# Swaps in an antibody Fv against a PbsX family regulator

The target was a PbsX family transcriptional regulator from Bifidobacterium.

Target sequence (residues unprefixed): MSIKSERVRKGLTQQQLADKVPSMTRGRIAAYETGAIDVGNMTLDMALRFLEAFGRKALARQVRAVLIESPEGSKENDAK

Starting Fv (heavy chain H: and light chain L:, each numbered sequentially): VH: QITLKESGPTLVKPTQTLTLTCTVSGFSLTLYRVHWIRQPPGKALEWLGVIKRDGDKNYNAAFMSRLTITKDNSKNQVVLTMNNMDPVDTATYYCARALGESQAFAYWGQGTLVTVSS VL: DIQMTQSPSSLSASVGDRVTITCKASQDVDDSVAWYQQKPGKAPKLLIYDASSRATGVPDRFSGSGYGTDFTFTISSLQPEDIATYFCQQSLGFPFTFGQGTKLEIK

Computed backbone of the complex, before any changes:
Amino acid sequence: MSIKSERVRKGLTQQQLADKVPSMTRGRIAAYETGAIDVGNMTLDMALRFLEAFGRKALARQVRAVLIESPEGSKENDAK
Amino acid sequence: QITLKESGPTLVKPTQTLTLTCTVSGFSLTLYRVHWIRQPPGKALEWLGVIKRDGDKNYNAAFMSRLTITKDNSKNQVVLTMNNMDPVDTATYYCARALGESQAFAYWGQGTLVTVSS
Amino acid sequence: DIQMTQSPSSLSASVGDRVTITCKASQDVDDSVAWYQQKPGKAPKLLIYDASSRATGVPDRFSGSGYGTDFTFTISSLQPEDIATYFCQQSLGFPFTFGQGTKLEIK
């Protein structure tokens, strides 16, 4: 599975995918797909933005809750 | 600490095959890709190719017909093989690792000068 | 292939001077540009990545800017140890390509 295979499966052009990712360009999408950019060392934040762009918003939220958000920060947002 | 070191012959005759080994330390070949880059004397650097974590490769099309890059993850070794050497291939050969996602090369070997001469 | 064209090819300046080197890409490379310093007989040293980010341990006098096709590398106050050749590199597309360099001398 790759960014290219998921983009093609969703019927998106490279520009259409770039439009769904904040501050992304078609050139950078092409670089991710050719491997000019090293996807394996992608930041967690960028990975989450790709998941959201592919419609995996619930998965991205779960990952963010587990790996990024602190339990103390969650308490500040919740009724005690 | 991250290190890379090139080793192999420094003199090659025309038509022979060059084999260079890059030995790496301080990072895993299962997580980071390694590039080969050369510099002819007094000239610009030329990117030759990369071997990625999964063993897939990208080669510069100008060298693709005679270039092979392989690796052994457990030995921390990346091997460059270049066939049919010519005097114009005389250069310092480097292996290098990028920062991470960005392919700016933060870590270089010391380089080895390979002279192709009769 | 994306060509990286540097100017000037050589440059002579005094200690304390502001030095500017430019690099033009033959097509849009976004901010995927790095700048290197190379001294004779040594491997290149990364100074700037992603057009404007300083690599770890690089002094503040080194900076970069640009986006798209036009990139600038600046040494704000030249030091004696800055004698070297400087060159840019693009990494948006394979094959990665390098400028031919700017030889910097101190008079």
């Amino acid at each position: 599975m790759s960014i290219k295979s998921e983009r093609v499966r969703k019927g998106l052009t490279q520009q259409q995918l770039a439009d769904k990712v904040p501050s992304m360009t078609r050139g950078r999408i092409a670089a991710y797909e050719t491997g000019a950019i090293d996807v394996g060392n992608m930041t967690l934040d960028m990975a989450l933005r790709f998941l959201e762009a592919f419609g995996r918003k619930a998965l991205a939220r779960q990952v963010r809750a587990v790996l990024i958000e602190s339990p103390e920060g969650s308490k500040e947002n919740d009724a005690k | 600490q991250i290190t890379l070191k090139e080793s192999g012959p420094t003199l090659v005759k025309p038509t022979q095959t060059l084999t260079l080994t890059c030995t790496v330390s301080g990072f895993s070949l299962t997580l980071y890709r390694v590039h080969w880059i050369r510099q002819p004397p007094g000239k610009a650097l030329e990117w030759l190719g990369v071997i990625k974590r999964d063993g897939d490769k990208n080669y510069n099309a100008a060298f693709m017909s005679r270039l092979t890059i392989t690796k052994d993850n457990s030995k921390n070794q990346v091997v460059l093989t270049m066939n049919n050497m010519d005097p114009v291939d005389t250069a310092t050969y480097y292996c290098a690792r990028a920062l991470g996602e960005s392919q700016a090369f933060a870590y270089w070997g010391q380089g080895t000068l390979v002279t192709v001469s009769s | 292939d994306i060509q990286m064209t540097q100017s000037p090819s050589s440059l002579s300046a005094s200690v304390g001077d502001r030095v500017t080197i430019t690099c033009k890409a033959s097509q849009d490379v976004d901010d995927s540009v790095a700048w290197y310093q190379q001294k004779p007989g040594k491997a290149p040293k990364l100074l700037i990545y992603d057009a404007s980010s300083r690599a770890t341990g690089v002094p503040d006098r080194f900076s970069g800017s640009g986006y798209g096709t036009d990139f600038t590398f600046t040494i704000s106050s030249l030091q004696p140890e800055d004698i070297a050749t400087y060159f840019c590199q693009q990494s948006l597309g394979f094959p990665f390509t390098f400028g031919q360099g700017t030889k910097l001398e101190i008079k």

All structures and binding outcomes here came from computational prediction, not measurement.

## L:D30I

The L:D30I variant underperformed the starting design in predicted binding. In CDR-L1, L:D30 had rested against target T25 and hydrogen-bonded to it. Isoleucine's side chain cannot make that bond, but it could not be placed reliably, so the cause remained uncertain. The starting design stayed the current lead.

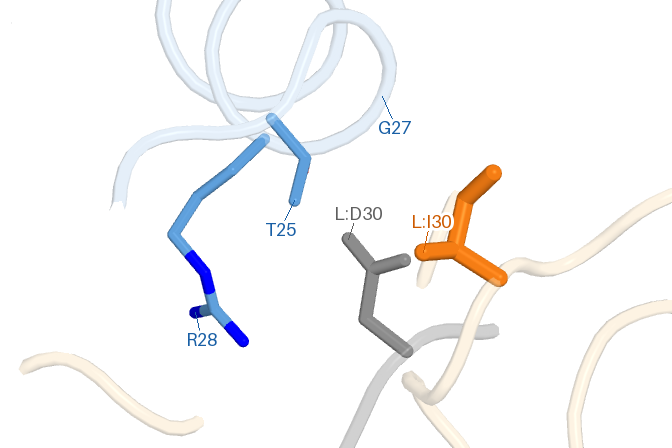
L:D30I near target T25, G27 and R28, with the old side chain gray, the new one orange and target residues blue. The close-ups each come from a single predicted structure, whose polar contacts are dashed; only those that persist from model to model count as bonds in the text.

## L:S32L

When L:S32L was introduced, predicted binding improved. This CDR-L1 serine had made no consistent target contact, whereas leucine reached I37 in a target loop. The added hydrophobic contact probably outweighed the loss of packing between L:L92 and R28. This variant became the current lead.

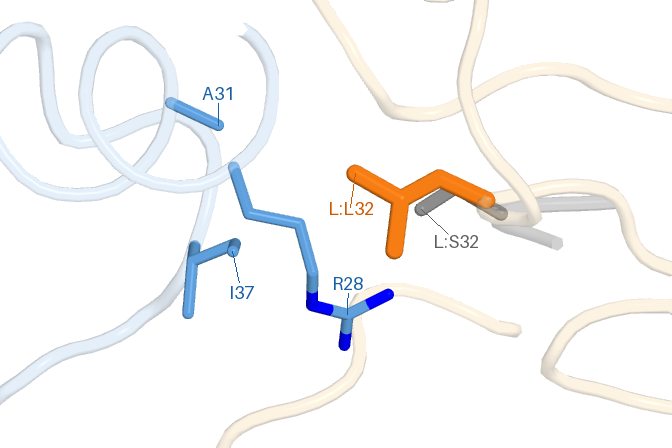
L:S32L with target R28, A31 and I37.

## H:E101F

The binder was changed by H:E101F, and modelled binding suffered. The CDR-H3 glutamate had nestled against target Y32, I37 and M42, hydrogen-bonding to Y32 and, backbone to backbone, to D38. Phenylalanine only grazed N41, suggesting that its rigid ring did not fit the site. H:R53 also traded its hydrogen bond to the G40 backbone for a salt bridge with D38. The swap was dropped.

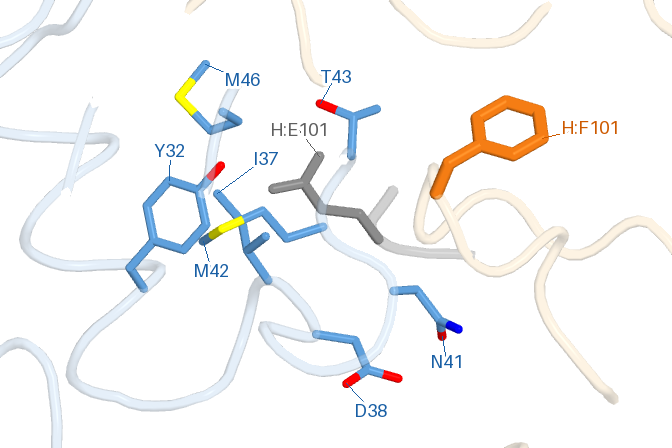
H:E101F with target Y32, I37, D38, N41 and M42.

## H:R33N

For H:R33N, the computed binding verdict was unfavorable. From CDR-H1, arginine had lain against D38, formed a salt bridge with it and hydrogen-bonded to the G35 backbone. Asparagine, shorter and neutral, merely brushed D38, apparently lacking the necessary reach and charge. Arginine stayed.

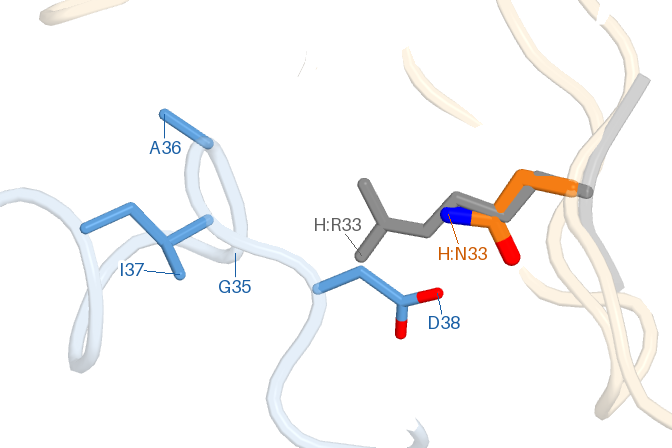
H:R33N beside target G35 through D38.

## L:D30Y

The L:D30Y variant paralleled the current lead in predicted binding. Tyrosine lost the hydrogen bond to T25 but made one to R26 and lay against T25 and G27, while H:R53 gained a salt bridge with D38. Gains and losses seemed to cancel, and the swap was not kept.

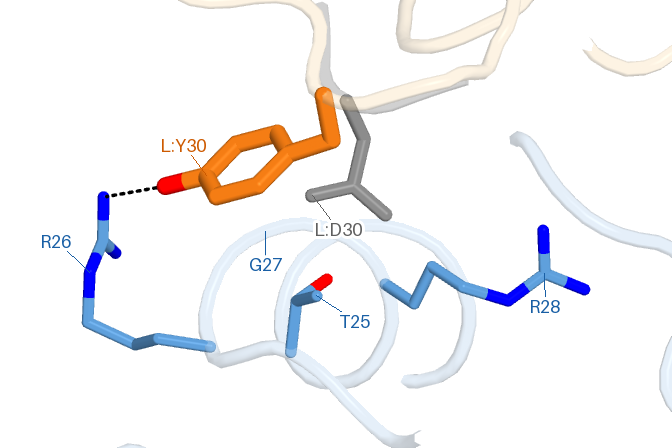
L:D30Y with target T25, R26, G27 and R28.

## H:R33S

When H:R33S was introduced, predicted binding weakened sharply. Serine kept only a marginal contact with D38, losing both the salt bridge and the bond to the G35 backbone. Its small hydroxyl side chain probably could not span the gap that arginine had crossed. The current lead stood.

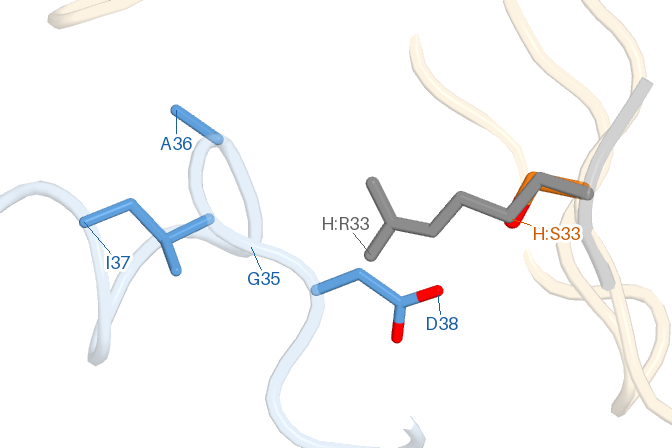
H:R33S beside target G35 through D38.

## L:D30L

The binder was changed by L:D30L, with no net effect on modelled binding. Leucine left T25 for the helical residues G27 and R28. Meanwhile, L:L92 lost its G27 contact and H:R53 formed a salt bridge with D38. A hydrophobic residue was thus tolerated here, although aspartate was retained. Isoleucine's poorer result might have reflected its branching near the backbone, or its being tested without L:S32L.

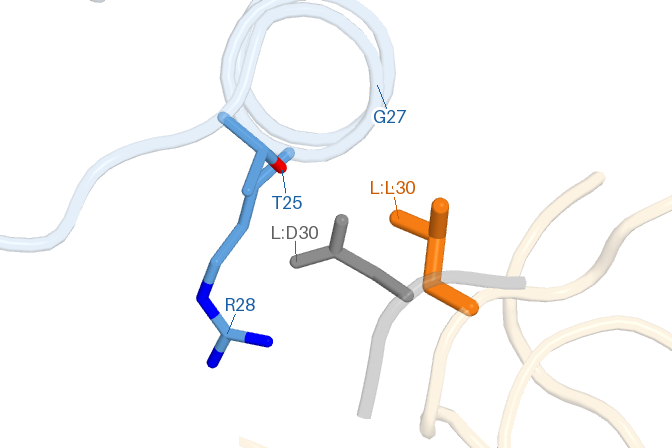
L:D30L with target T25, G27 and R28.

## H:G100Y

For H:G100Y, the predicted binding verdict was unfavorable. The CDR-H3 glycine had only skimmed D38 and N41. Tyrosine settled against N41 with a backbone hydrogen bond, and H:R53 paired with D38. However, H:L31 and H:Y32 lost their own N41 contacts, and H:E101 lost its hydrogen bond to target Y32. The large ring probably displaced its neighbors, and glycine was kept.

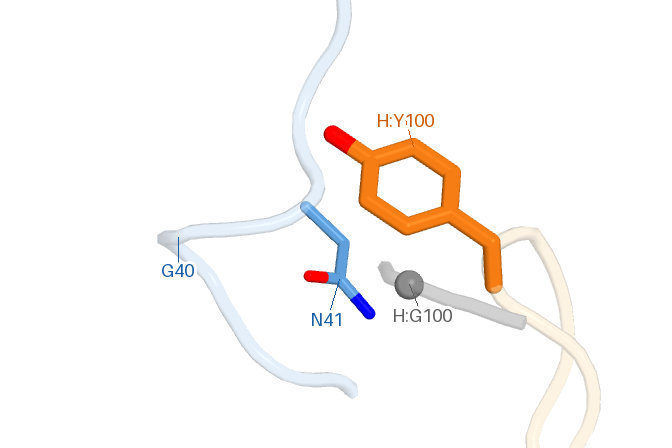
H:G100Y with target G40 and N41.

## H:Q103I

The H:Q103I variant underperformed the current lead in computed binding and was set aside. In CDR-H3, glutamine had lightly touched A36 and D38, while isoleucine sat more closely against A36 and I37. Yet H:E101 lost its hydrogen bond to target Y32 and its packing with Y32 and I37. That disruption probably cost more than the gains, which included an H:E101 contact with T43 and the H:R53 salt bridge with D38.

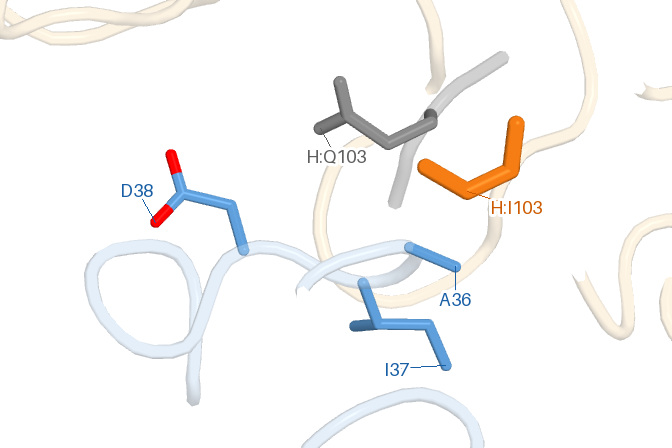
H:Q103I with target A36, I37 and D38.

## H:R33H

With H:R33H in the binder, predicted binding weakened. Histidine still leaned on D38 but made neither the salt bridge nor the bond to G35. H:R53 gained its own salt bridge with D38, which apparently could not compensate. Arginine was retained.

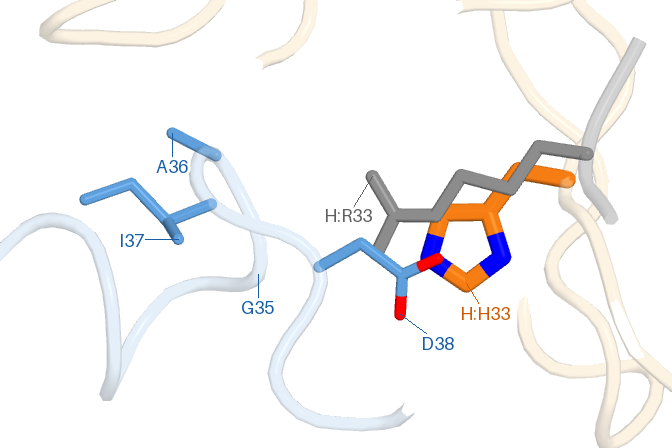
H:R33H beside target G35 through D38.

## H:R33K

The binder was changed by H:R33K, and a large loss of modelled binding followed. Lysine preserved the positive charge, but its position was too uncertain to assign contacts. The result suggested that charge alone was insufficient, and that arginine's longer, forked side chain was needed to engage G35 and D38 together. The swap was discarded.

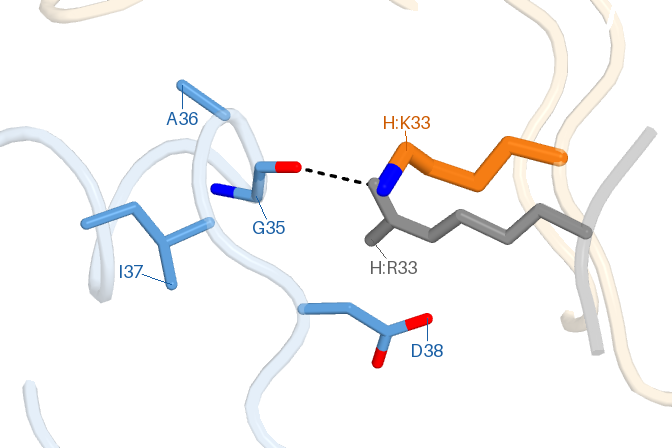
H:R33K beside target G35 through D38.

## H:Q103E

For H:Q103E, the computed binding verdict was unfavorable. Glutamate made only glancing contact with A36, I37 and D38. H:L31 and H:Y32 lost their hold on N41, and H:R53 exchanged its G40 hydrogen bond for a salt bridge with D38. A negative charge near D38 may have shifted the interface, though neutral isoleucine had also disturbed other contacts from this position. Glutamine stayed.

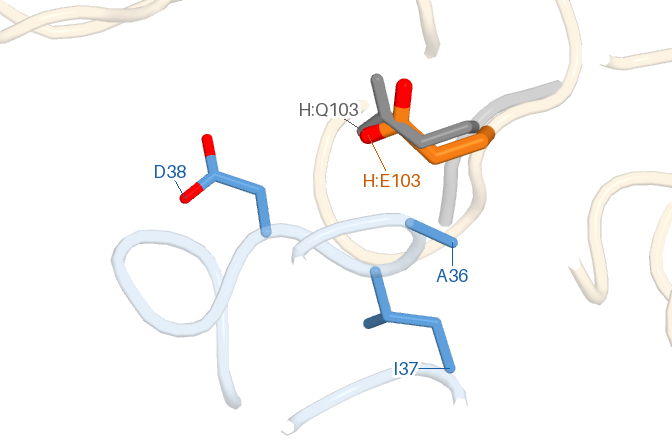
H:Q103E with target A36, I37 and D38.

## H:E101L

The H:E101L variant fell short of the current lead in predicted binding. Leucine fitted against target Y32, I37 and N41, but lost the M42 contact and the hydrogen bonds to Y32 and D38. H:L31 also lost its bond to N41, while H:R53 gained polar contacts with D38 and N41. Hydrophobic packing seemed a poor substitute for glutamate's hydrogen bonding, and the swap was dropped.

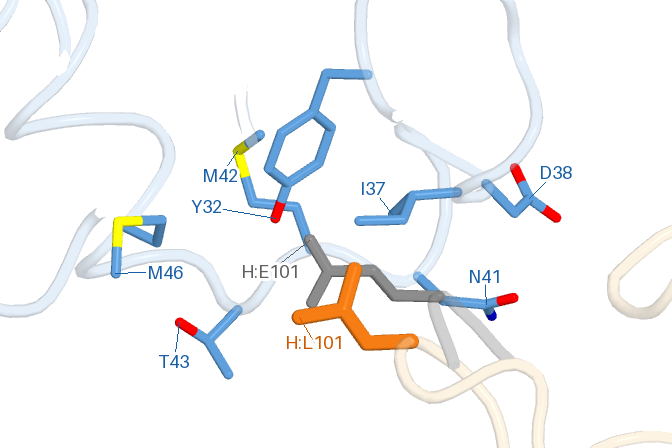
H:E101L with target Y32, I37, D38, N41 and M42.

## L:D31S

When L:D31S was introduced, predicted binding improved. This CDR-L1 aspartate had formed a salt bridge with R28, which serine scarcely reached, so the contacts did not explain the gain. One possibility was that the bridge had not repaid the cost of stripping water from its charges. The variant, carrying L:S32L and L:D31S, became the current lead.

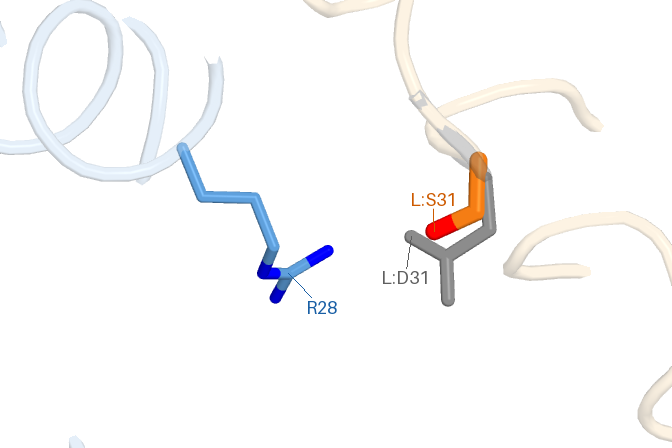
L:D31S with target R28.

## H:L31I

The binder was changed by H:L31I, and modelled binding stayed about the same. Both residues made the same backbone hydrogen bond from CDR-H1 to N41, which probably explained why side-chain branching mattered little. Leucine remained.

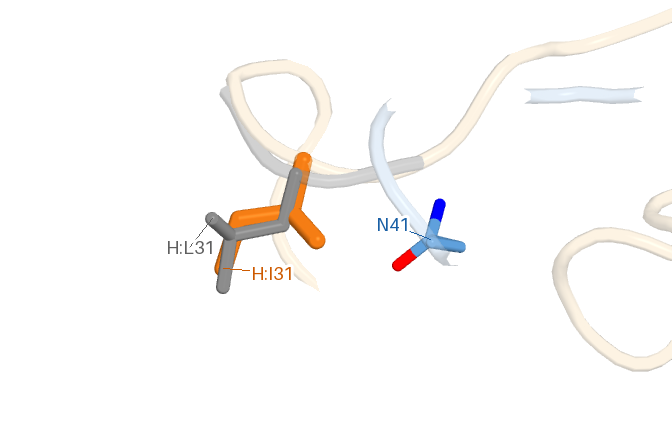
H:L31I with target N41.

## L:L92F

For L:L92F, the predicted binding verdict was favorable. Like leucine, phenylalanine in CDR-L3 lay against G27, while L:D30 lost its packing with T25 but kept the hydrogen bond. The contacts gave no clear explanation, though a flat ring may better cover the helix surface that a glycine leaves exposed. The swap was carried forward.

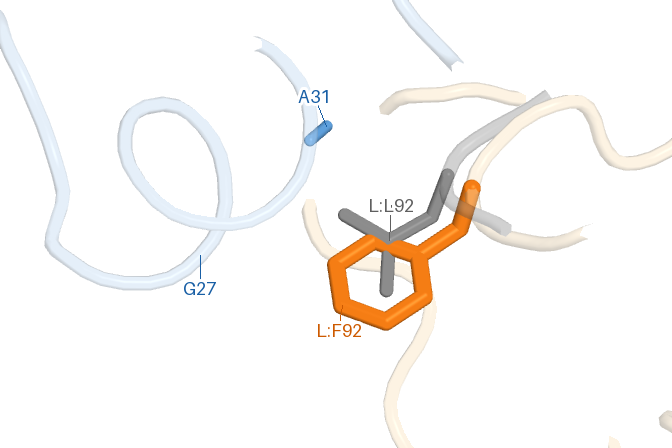
L:L92F with target G27 and A31.

## The final design: L:D31S, L:S32L and L:L92F

The best design overall combined these three light-chain swaps. Its predicted binding was far better than that of the start, and its interface was modelled with moderate confidence.

Final sequence: VH: QITLKESGPTLVKPTQTLTLTCTVSGFSLTLYRVHWIRQPPGKALEWLGVIKRDGDKNYNAAFMSRLTITKDNSKNQVVLTMNNMDPVDTATYYCARALGESQAFAYWGQGTLVTVSS VL: DIQMTQSPSSLSASVGDRVTITCKASQDVDSLVAWYQQKPGKAPKLLIYDASSRATGVPDRFSGSGYGTDFTFTISSLQPEDIATYFCQQSFGFPFTFGQGTKLEIK

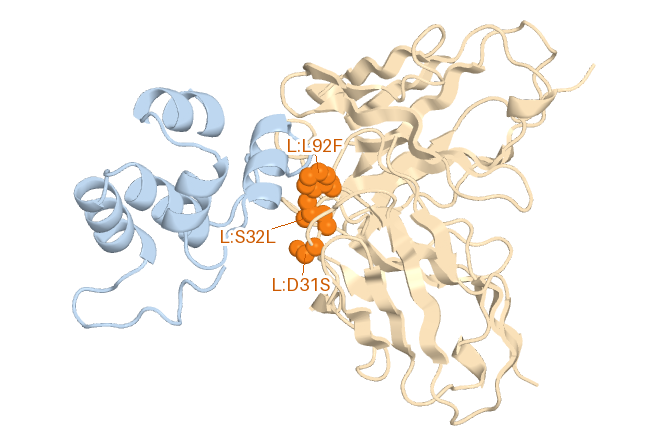
The whole final complex, with the target pale blue, the binder pale orange and side chains that differ from the start as orange spheres.

## What this target wanted from a binder

The predictions favored polar heavy-chain anchors around target D38: arginine at H:33 to engage D38 and the G35 backbone, and glutamate at H:101 to hydrogen-bond with Y32 and the D38 backbone while lying against I37 and M42. No tested replacement matched either. H:L31, H:Y32 and H:R53 supported them at N41 and G40.

On the light chain, the predictions favored hydrophobic coverage, with leucine at L:32 against I37 and phenylalanine at L:92 over G27, alongside the unchanged L:F94 and L:F96 around G35 and A36. Small, neutral serine was preferred to aspartate at L:31, while L:30 accepted aspartate, tyrosine or leucine.

The predictions argued against a bulky ring at H:100, isoleucine or glutamate at H:103 and, at least in the starting design, isoleucine at L:30. New contacts did not help when they came at the expense of the heavy chain's existing hydrogen bonds.